# A minibinder against a phage YopX-like domain

A tryptophan in a loop is the landmark of this site, offering a broad aromatic face to a binder. It belongs to the target, a YopX-like domain protein from an unclassified Caudoviricetes phage. The starting binder had 64 residues and met it with its second and third helices.

Target sequence: MIEIKFKGTHPQSNVVMAVCVIDWMNNEVYFEHDSDIGYGIEECKLKQFTGLKDKNGVDIYDGDLLKWDSVDLVMECKFELEDCAFVLSNARGKGGAMMNQDYMLNYRVINGD

Starting binder: MSAEEILEEIKRDVERMLAGDYSPYEIANYLMREADQTKDKELKQAIYEVIEAVIIEEQRREKQ

The predicted pose of the binder on its target:
Amino acid sequence: MIEIKFKGTHPQSNVVMAVCVIDWMNNEVYFEHDSDIGYGIEECKLKQFTGLKDKNGVDIYDGDLLKWDSVDLVMECKFELEDCAFVLSNARGKGGAMMNQDYMLNYRVINGD
Amino acid sequence: MSAEEILEEIKRDVERMLAGDYSPYEIANYLMREADQTKDKELKQAIYEVIEAVIIEEQRREKQ
Repeated sequence: MIEIKFKGTHPQSNVVMAVCVIDWMNNEVYFEHDSDIGYGIEECKLKQFTGLKDKNGVDIYDGDLLKWDSVDLVMECKFELEDCAFVLSNARGKGGAMMNQDYMLNYRVINGD
Repeated sequence: MSAEEILEEIKRDVERMLAGDYSPYEIANYLMREADQTKDKELKQAIYEVIEAVIIEEQRREKQ
């Protein structure tokens, strides 16, 4: 069973945080620490969990940057529609390397470091 | 075959693909499939390091 979860950018604070509810019928998102207020789905810049973890056990999300520390290699996780999959890419063009858990243990998520 | 012999064969295959019309991601995905076929963790990791080398070499060519 693939774990399904999201993070989003809170529209008022601009802090990225975990999402607790997505209400598709009402087009609303609720964050874990502000569950009284729903925000429009498109306001929240939702990012999907890939199901994979980095070398430190950190969850890898859509759009994350990943660094292979022993060399100067930084890759971006992106969803590639033509492959219907998350891939690692360092180019603006189409395509990327496939991802699996064993391979991702070579990478560390970098959050704007 | 020993793990060392398997890795050398894989490296020779990669050299042929680099001389051909294969993209770095096509080579990486071939290597990923080869890594999935072994339970030898050291061989698996060595194959992943070949992936890294292929991608880095392409990045260097693109900066020129």

Both the structures and the changes in binding came from a predictive model, with nothing measured at the bench. Each round was compared with the reference, meaning the best design up to that point. Replacements were always in the binder, and the residues they are described as touching are the target's.

## The loop around Met98 and nearby contacts

Round 1 was Asn29Asp + Lys44Arg. Asn29 lay against the target's Met98 and hydrogen-bonded to its backbone, while Lys44 formed a salt bridge with Asp102. Computed binding went down. Arg44 kept the bridge, but Asp29 only grazed Ala97 and Met98. Aspartate lacks asparagine's amide donor, which may explain the lost bond.

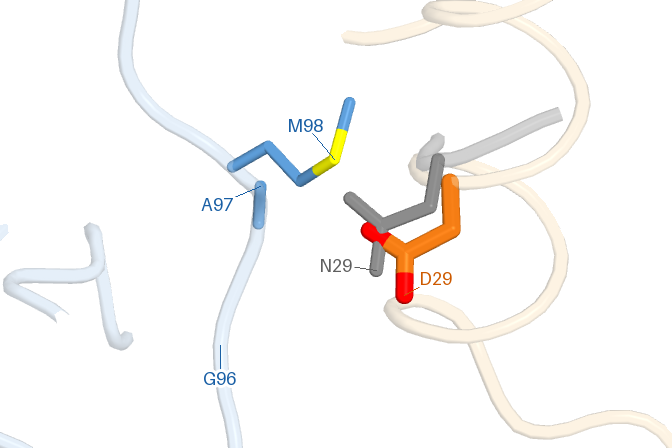
Asn29Asp beside Gly96, Ala97 and Met98, with the old side chain gray, the new one orange and target residues blue. Here and below, any dashes link polar atoms that lie close in one sampled model; the description keeps to bonds found in a majority of the models.

Round 2 combined Ala28Leu + Ile55Val. Ala28 on helix 2 hardly reached Ala97, and Ile55 on helix 3 rested on Met75, a strand residue. The pair was predicted to bind far more weakly, and the model could not place the binder reliably. Valine may have been too short for Met75, though neither edit was tested alone.

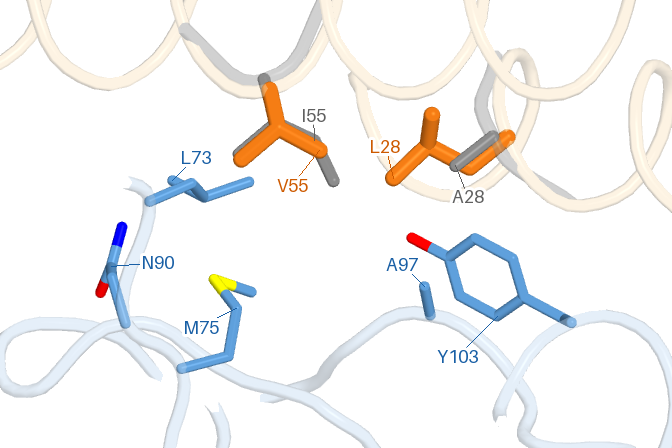
Ala28Leu + Ile55Val with Leu73, Met75, Ala97 and Tyr103.

In round 3, Met32Arg + Arg33Glu changed a methionine nestled against Met98 and Tyr103 and an arginine that just brushed Met98. Computed binding fell sharply, leaving no trustworthy pose. Putting a charge between two largely nonpolar side chains was a plausible cost.

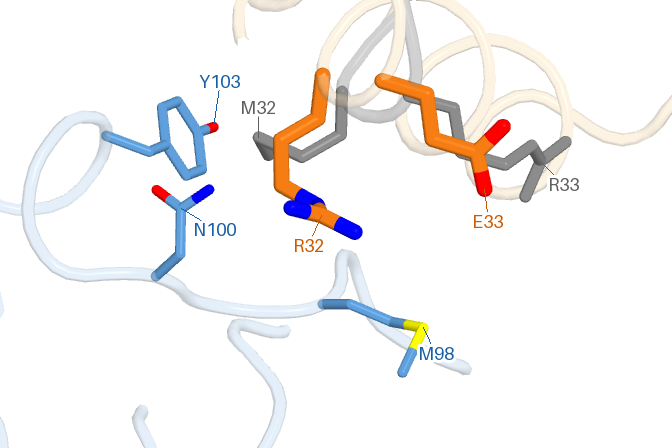
Met32Arg + Arg33Glu near Met98, Asn100 and Tyr103.

Round 4 tried Tyr25Asn + Asn29Tyr. Tyr25 covered the target's Gly95, Gly96 and Ala97 and hydrogen-bonded to Asn90, and Asn29 held the Met98 backbone. This was predicted to destabilize the complex greatly. No dependable arrangement emerged, perhaps because both contacts with the loop were disturbed at once.

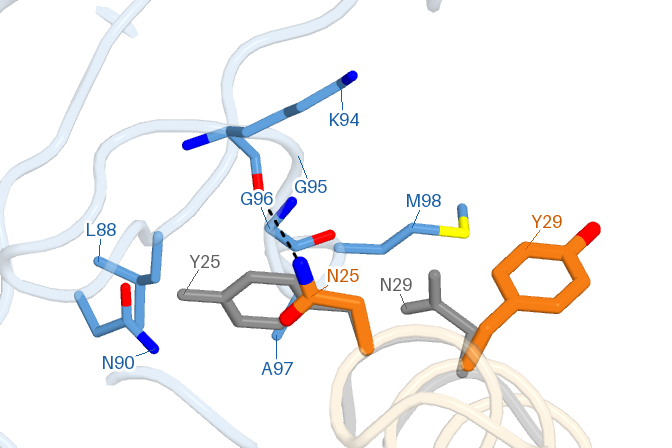
Tyr25Asn + Asn29Tyr with Asn90 and the stretch from Lys94 to Met98.

Asn29Leu + Gln59Ala followed in round 5, replacing the same asparagine at Met98 and a glutamine that leaned on Asn90. The variant was far inferior by the score, with an uncertain pose. Leucine, like the aspartate and tyrosine before it, lacked the amide that may have suited position 29, but all three came with another edit.

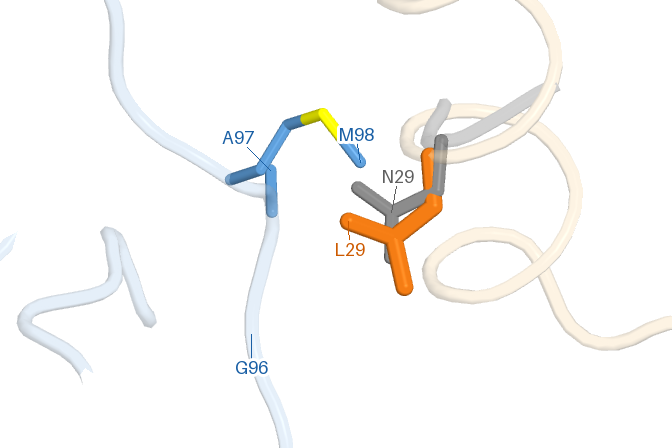
Asn29Leu laid onto the earlier design's pose, beside Gly96, Ala97 and Met98.

## The helix carrying Tyr103

Round 6 made Gln45Ile + Ile51Val on the binder's helix 3. Gln45 hydrogen-bonded to the target's Asn106, and Ile51 sat against Tyr103. Predicted binding was much worse, and the binder found no convincing placement. Isoleucine cannot make that side-chain bond, and valine offers the ring less surface, so either could have mattered.

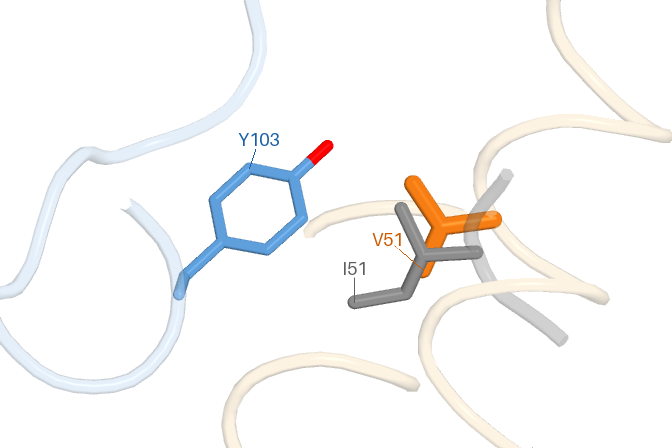
Ile51Val next to the target's Tyr103.

Round 7 was Tyr48Lys + Glu49Phe. Tyr48 lay across Asp102 and Tyr103, and Glu49 touched Trp68, the landmark tryptophan. Computed binding dropped steeply, without a reliable pose to inspect. Lysine might have paired with Asp102, but was probably a poor substitute for a broad ring.

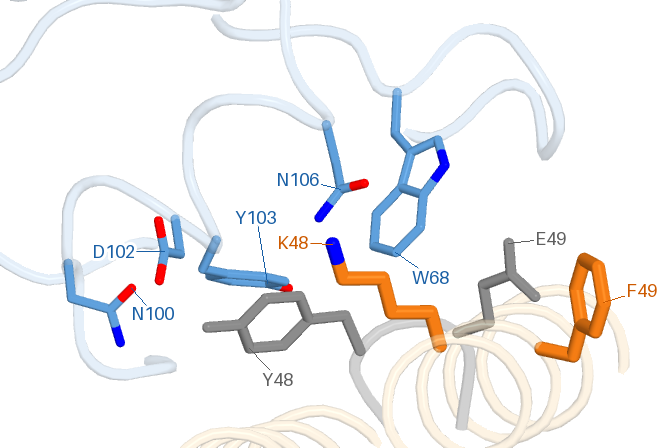
Tyr48Lys + Glu49Phe with Trp68, Asp102, Tyr103 and Asn106.

## The Met75 strand and the surrounding rim

Round 8 paired Asp36Asn + Ile55Phe. Asp36 hydrogen-bonded to the target's Asn100, and Ile55 rested on Met75. The variant was predicted to bind more tightly and became the reference. Asn36 kept the bond, and Phe55 reached Leu73 as well as Met75. Elsewhere, Tyr25 gained a bond to Ser89, while the Lys44 salt bridge and the contact between Glu49 and Trp68 disappeared. The larger ring probably covered the nonpolar patch better, though removing a charge at 36 may also have helped.

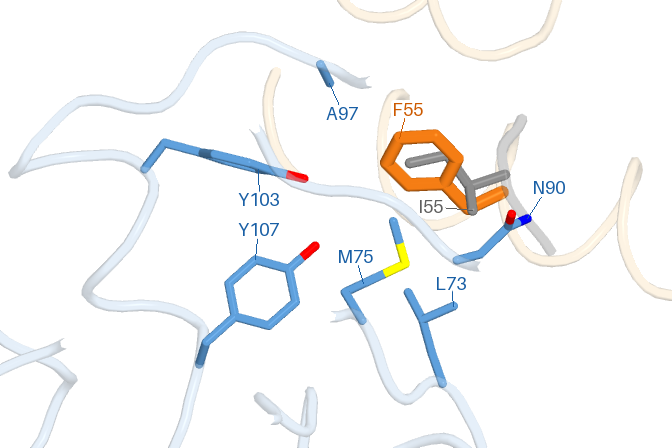
Ile55Phe among Leu73, Met75, Ala97 and Tyr103.

Round 9 tested Tyr25His + Phe55Ile. Tyr25 then bonded to Ser89 and Asn90 and covered Gly95 through Ala97, while Phe55 spanned Leu73 and Met75. The result was far inferior by the score, and its pose was unreliable. Giving up the new ring may have contributed, but the histidine confounded the comparison.

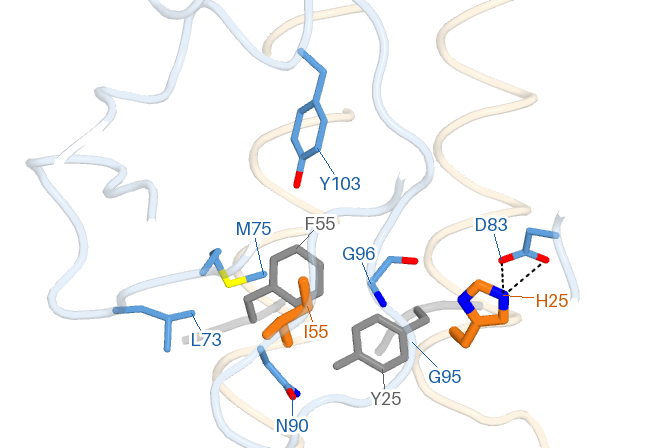
Tyr25His + Phe55Ile with Leu73, Met75, Asn90 and Gly95.

In round 10, Asn36Asp + Gln45Asn altered the hydrogen-bond partners of the target's Asn100 and Asn106, respectively. Computed binding went down a long way. Asp36 still bonded to Asn100, but Asn45, one carbon shorter than glutamine, made no lasting contact. Tyr25 lost Ser89 and picked up Met75, the Lys44 bridge returned, and Tyr48 bonded to the Tyr103 backbone. Those gains evidently did not offset the lost bonds or the restored charge.

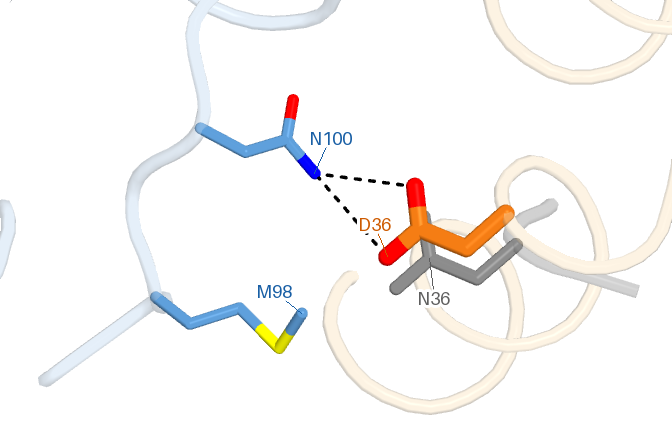
Asn36Asp near Met98 and Asn100.

## The Trp68 and Val71 patch

Round 11 brought Tyr48Val + Glu52Arg. Tyr48 still covered Asp102 and Tyr103, and Glu52 lay against Trp68 and Val71. The pair was predicted to bind far worse, and no credible pose came out. Likely liabilities were the second removal of the ring at 48 and a long cation facing nonpolar residues.

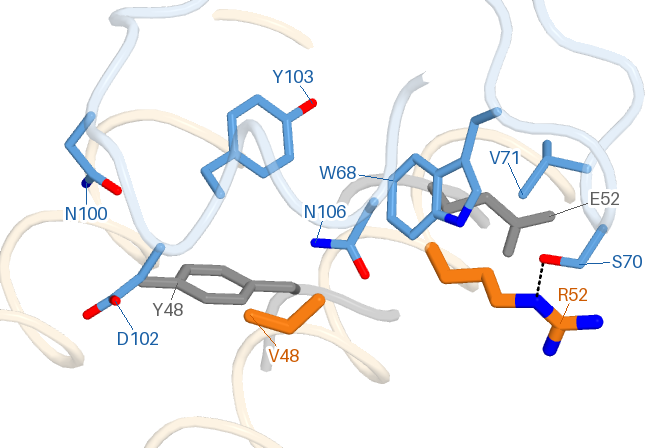
Tyr48Val + Glu52Arg with Trp68, Val71, Asp102 and Tyr103.

Round 12 was Ala28Leu + Glu52Ile, changing the alanine that skimmed Ala97 and the glutamate on Trp68 and Val71. Computed binding went up, and both replacements were carried forward. Leu28 settled against Gly95 and Gly96, and Ile52 met the same two residues as the glutamate, probably at a lower cost in shedding water. Phe55 added Ser89 and Ala97, Glu49 regained Trp68, and Tyr25 lost Ser89 and its bond to the Asn90 backbone. Leu28 had also appeared in round 2, so its value seemed to depend on its company.

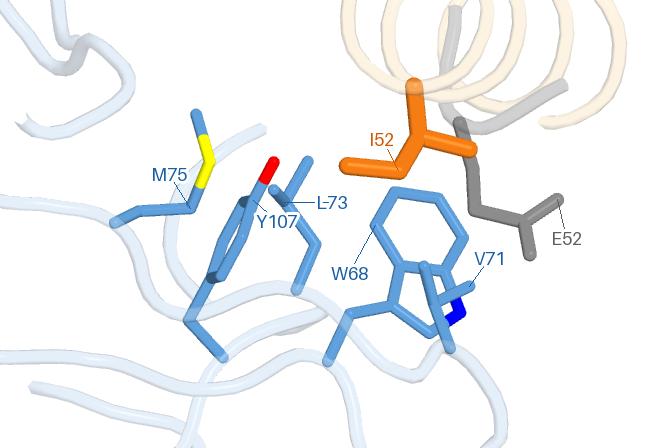
Glu52Ile facing Trp68, Val71 and Leu73.

Round 13 tried Ile52Met + Gln59Arg. Ile52 touched Trp68 and Val71, and Gln59 by now rested on Leu73. A large destabilization of the complex was predicted, with the binder's placement in doubt. Methionine is more flexible than isoleucine, and Arg59 may have been repelled by the target's Arg92.

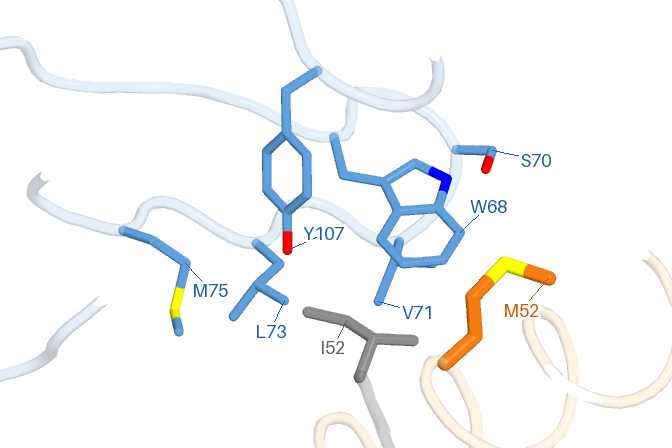
Ile52Met beside Trp68, Val71 and Leu73.

Round 14 revisited those contacts with Trp68, Val71 and Leu73 through Ile52Val + Gln59Asp. This variant was predicted to bind much more weakly. Both new residues kept the old partners, Tyr48 gained Trp68, and Asn36 recovered its bond to Asn100, so the contacts did not explain the drop.

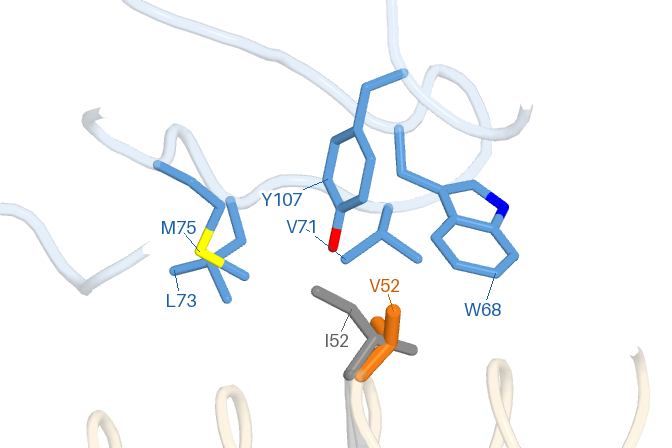
Ile52Val with Trp68, Val71 and Leu73.

## The Asn90 to Gly96 edge and the neighboring loop

In round 15, the edits were Tyr25Gly + Glu62Leu. Tyr25 had shifted to touch the target's Gly95 and hydrogen-bond to Asp83, while Glu62 only skirted Asn90, Arg92 and Gly93. By the score, the pair was far inferior. Gly25 scarcely met Gly96, Leu62 leaned on Arg92, and Met32 lost Met98. Glycine may have loosened helix 2, and leucine removed a negative charge near a basic loop.

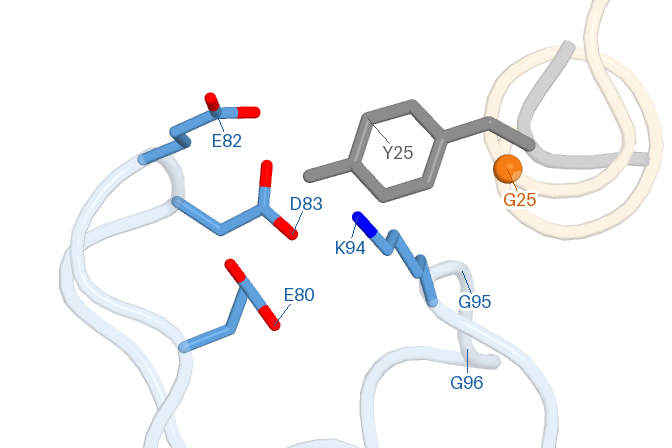
Tyr25Gly near Asp83, Lys94, Gly95 and Gly96.

Round 16 combined Tyr25Ser + Gln59Asp, replacing the tyrosine on Asp83 and Gly95 and the glutamine on Leu73. The pair was predicted to stabilize the complex and became the reference. Ser25 made only glancing contact with Gly95 and Gly96, so the tyrosine was dispensable here. Asp59 kept Leu73 and added a hydrogen bond to Asn90 and a salt bridge with Arg92. These were a plausible source of the gain, although the same aspartate had formed neither in round 14.

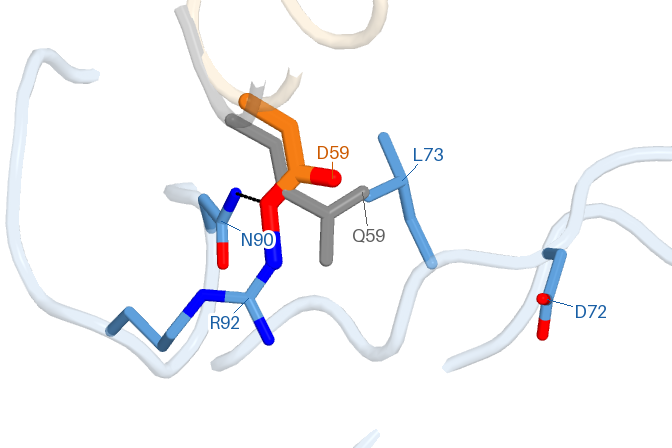
Gln59Asp with Leu73, Asn90 and Arg92.

Round 17 was Asp21Gly + Ile56Leu. Asp21, in a binder loop, had no persistent target contact, and Ile56 touched Val71. Computed binding went down. Gly21 stayed clear of the target, and Leu56 reached both Val71 and Leu73, leaving no evident explanation in the contacts.

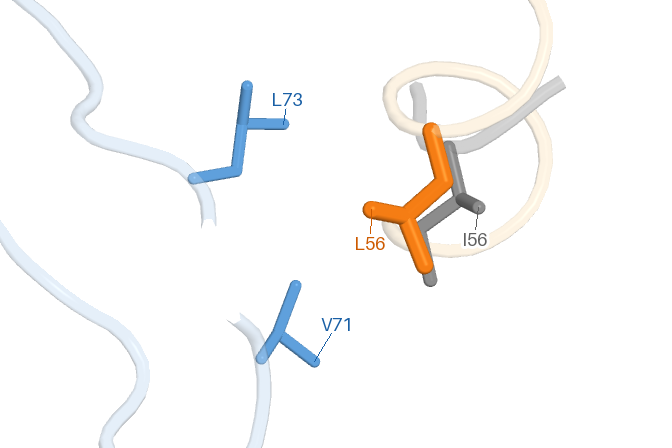
Ile56Leu beside Val71 and Leu73.

Round 18 made Ile52Ala + Glu62Asp. Ile52 lay on Trp68 and Val71, and Glu62 now touched Lys94. The variant was predicted to bind worse. Asp62 formed salt bridges with Arg92 and Lys94, but Ala52 reached only Trp68. Ile56 lost Val71, Asp59 lost Leu73, and Phe55 traded Ser89 for Leu73. Thinner nonpolar packing probably outweighed the new charge pairs.

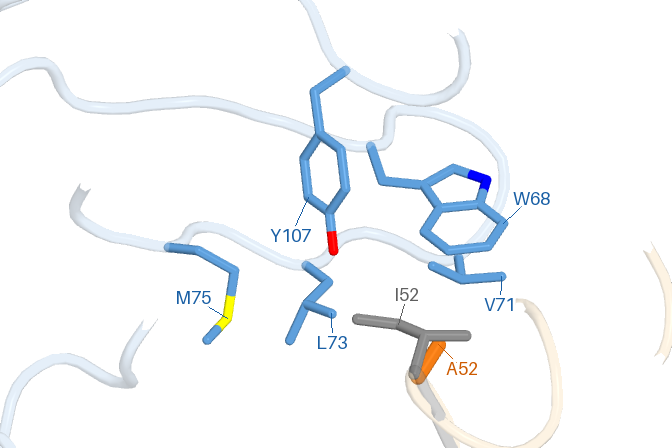
Ile52Ala with Trp68, Val71 and Leu73.

## What this target wants from a binder

The best design came from round 16 and carried Tyr25Ser + Ala28Leu + Asp36Asn + Glu52Ile + Ile55Phe + Gln59Asp. It was predicted to bind far better than the start, with a confidently modelled interface.

Final binder: MSAEEILEEIKRDVERMLAGDYSPSEILNYLMREANQTKDKELKQAIYEVIIAVFIEEDRREKQ

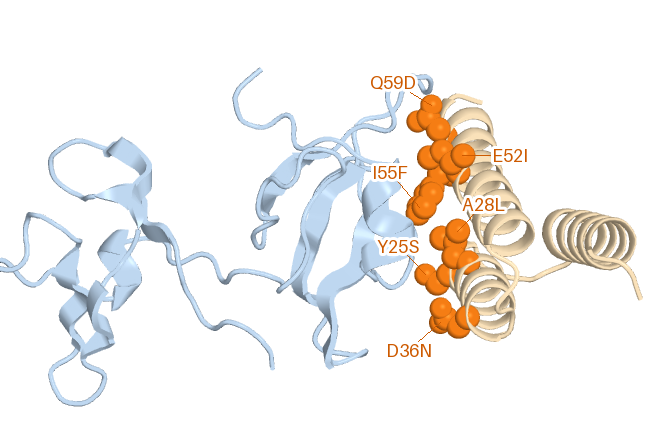
The final complex, with the target pale blue, the binder pale orange and side chains that differ from the start as orange spheres.

The predictions favored a largely nonpolar center. On the binder's helix 3, that meant Ile52 against Trp68 and Val71, Ile56 on Val71, and aromatic Phe55 over Met75, Ser89, Gly96 and Ala97. Tyr48, Ile51 and helix 2's Met32 gathered around the target's Tyr103, and Leu28 covered Gly95 and Gly96.

At the rim, they favored polar groups with suitable reach and charge: the binder's Gln45 for Asn106, Tyr48 for Asn100, and Asp59 for Asn90 and Arg92. Glu49 and Glu62 rested on the target's Trp68 and Lys94, and position 25 could be a small serine.

Since every edit came in a pair, the warnings are tentative. The predictions disfavored variants that replaced the binder's Asn29, Gln45 or Tyr48, shrank the side chains at 51 or 55, swapped Ile52 for something smaller or more flexible, or put arginine at 32, 52 or 59. Extra salt bridges at the edge did not rescue computed binding when the nonpolar center was thinned.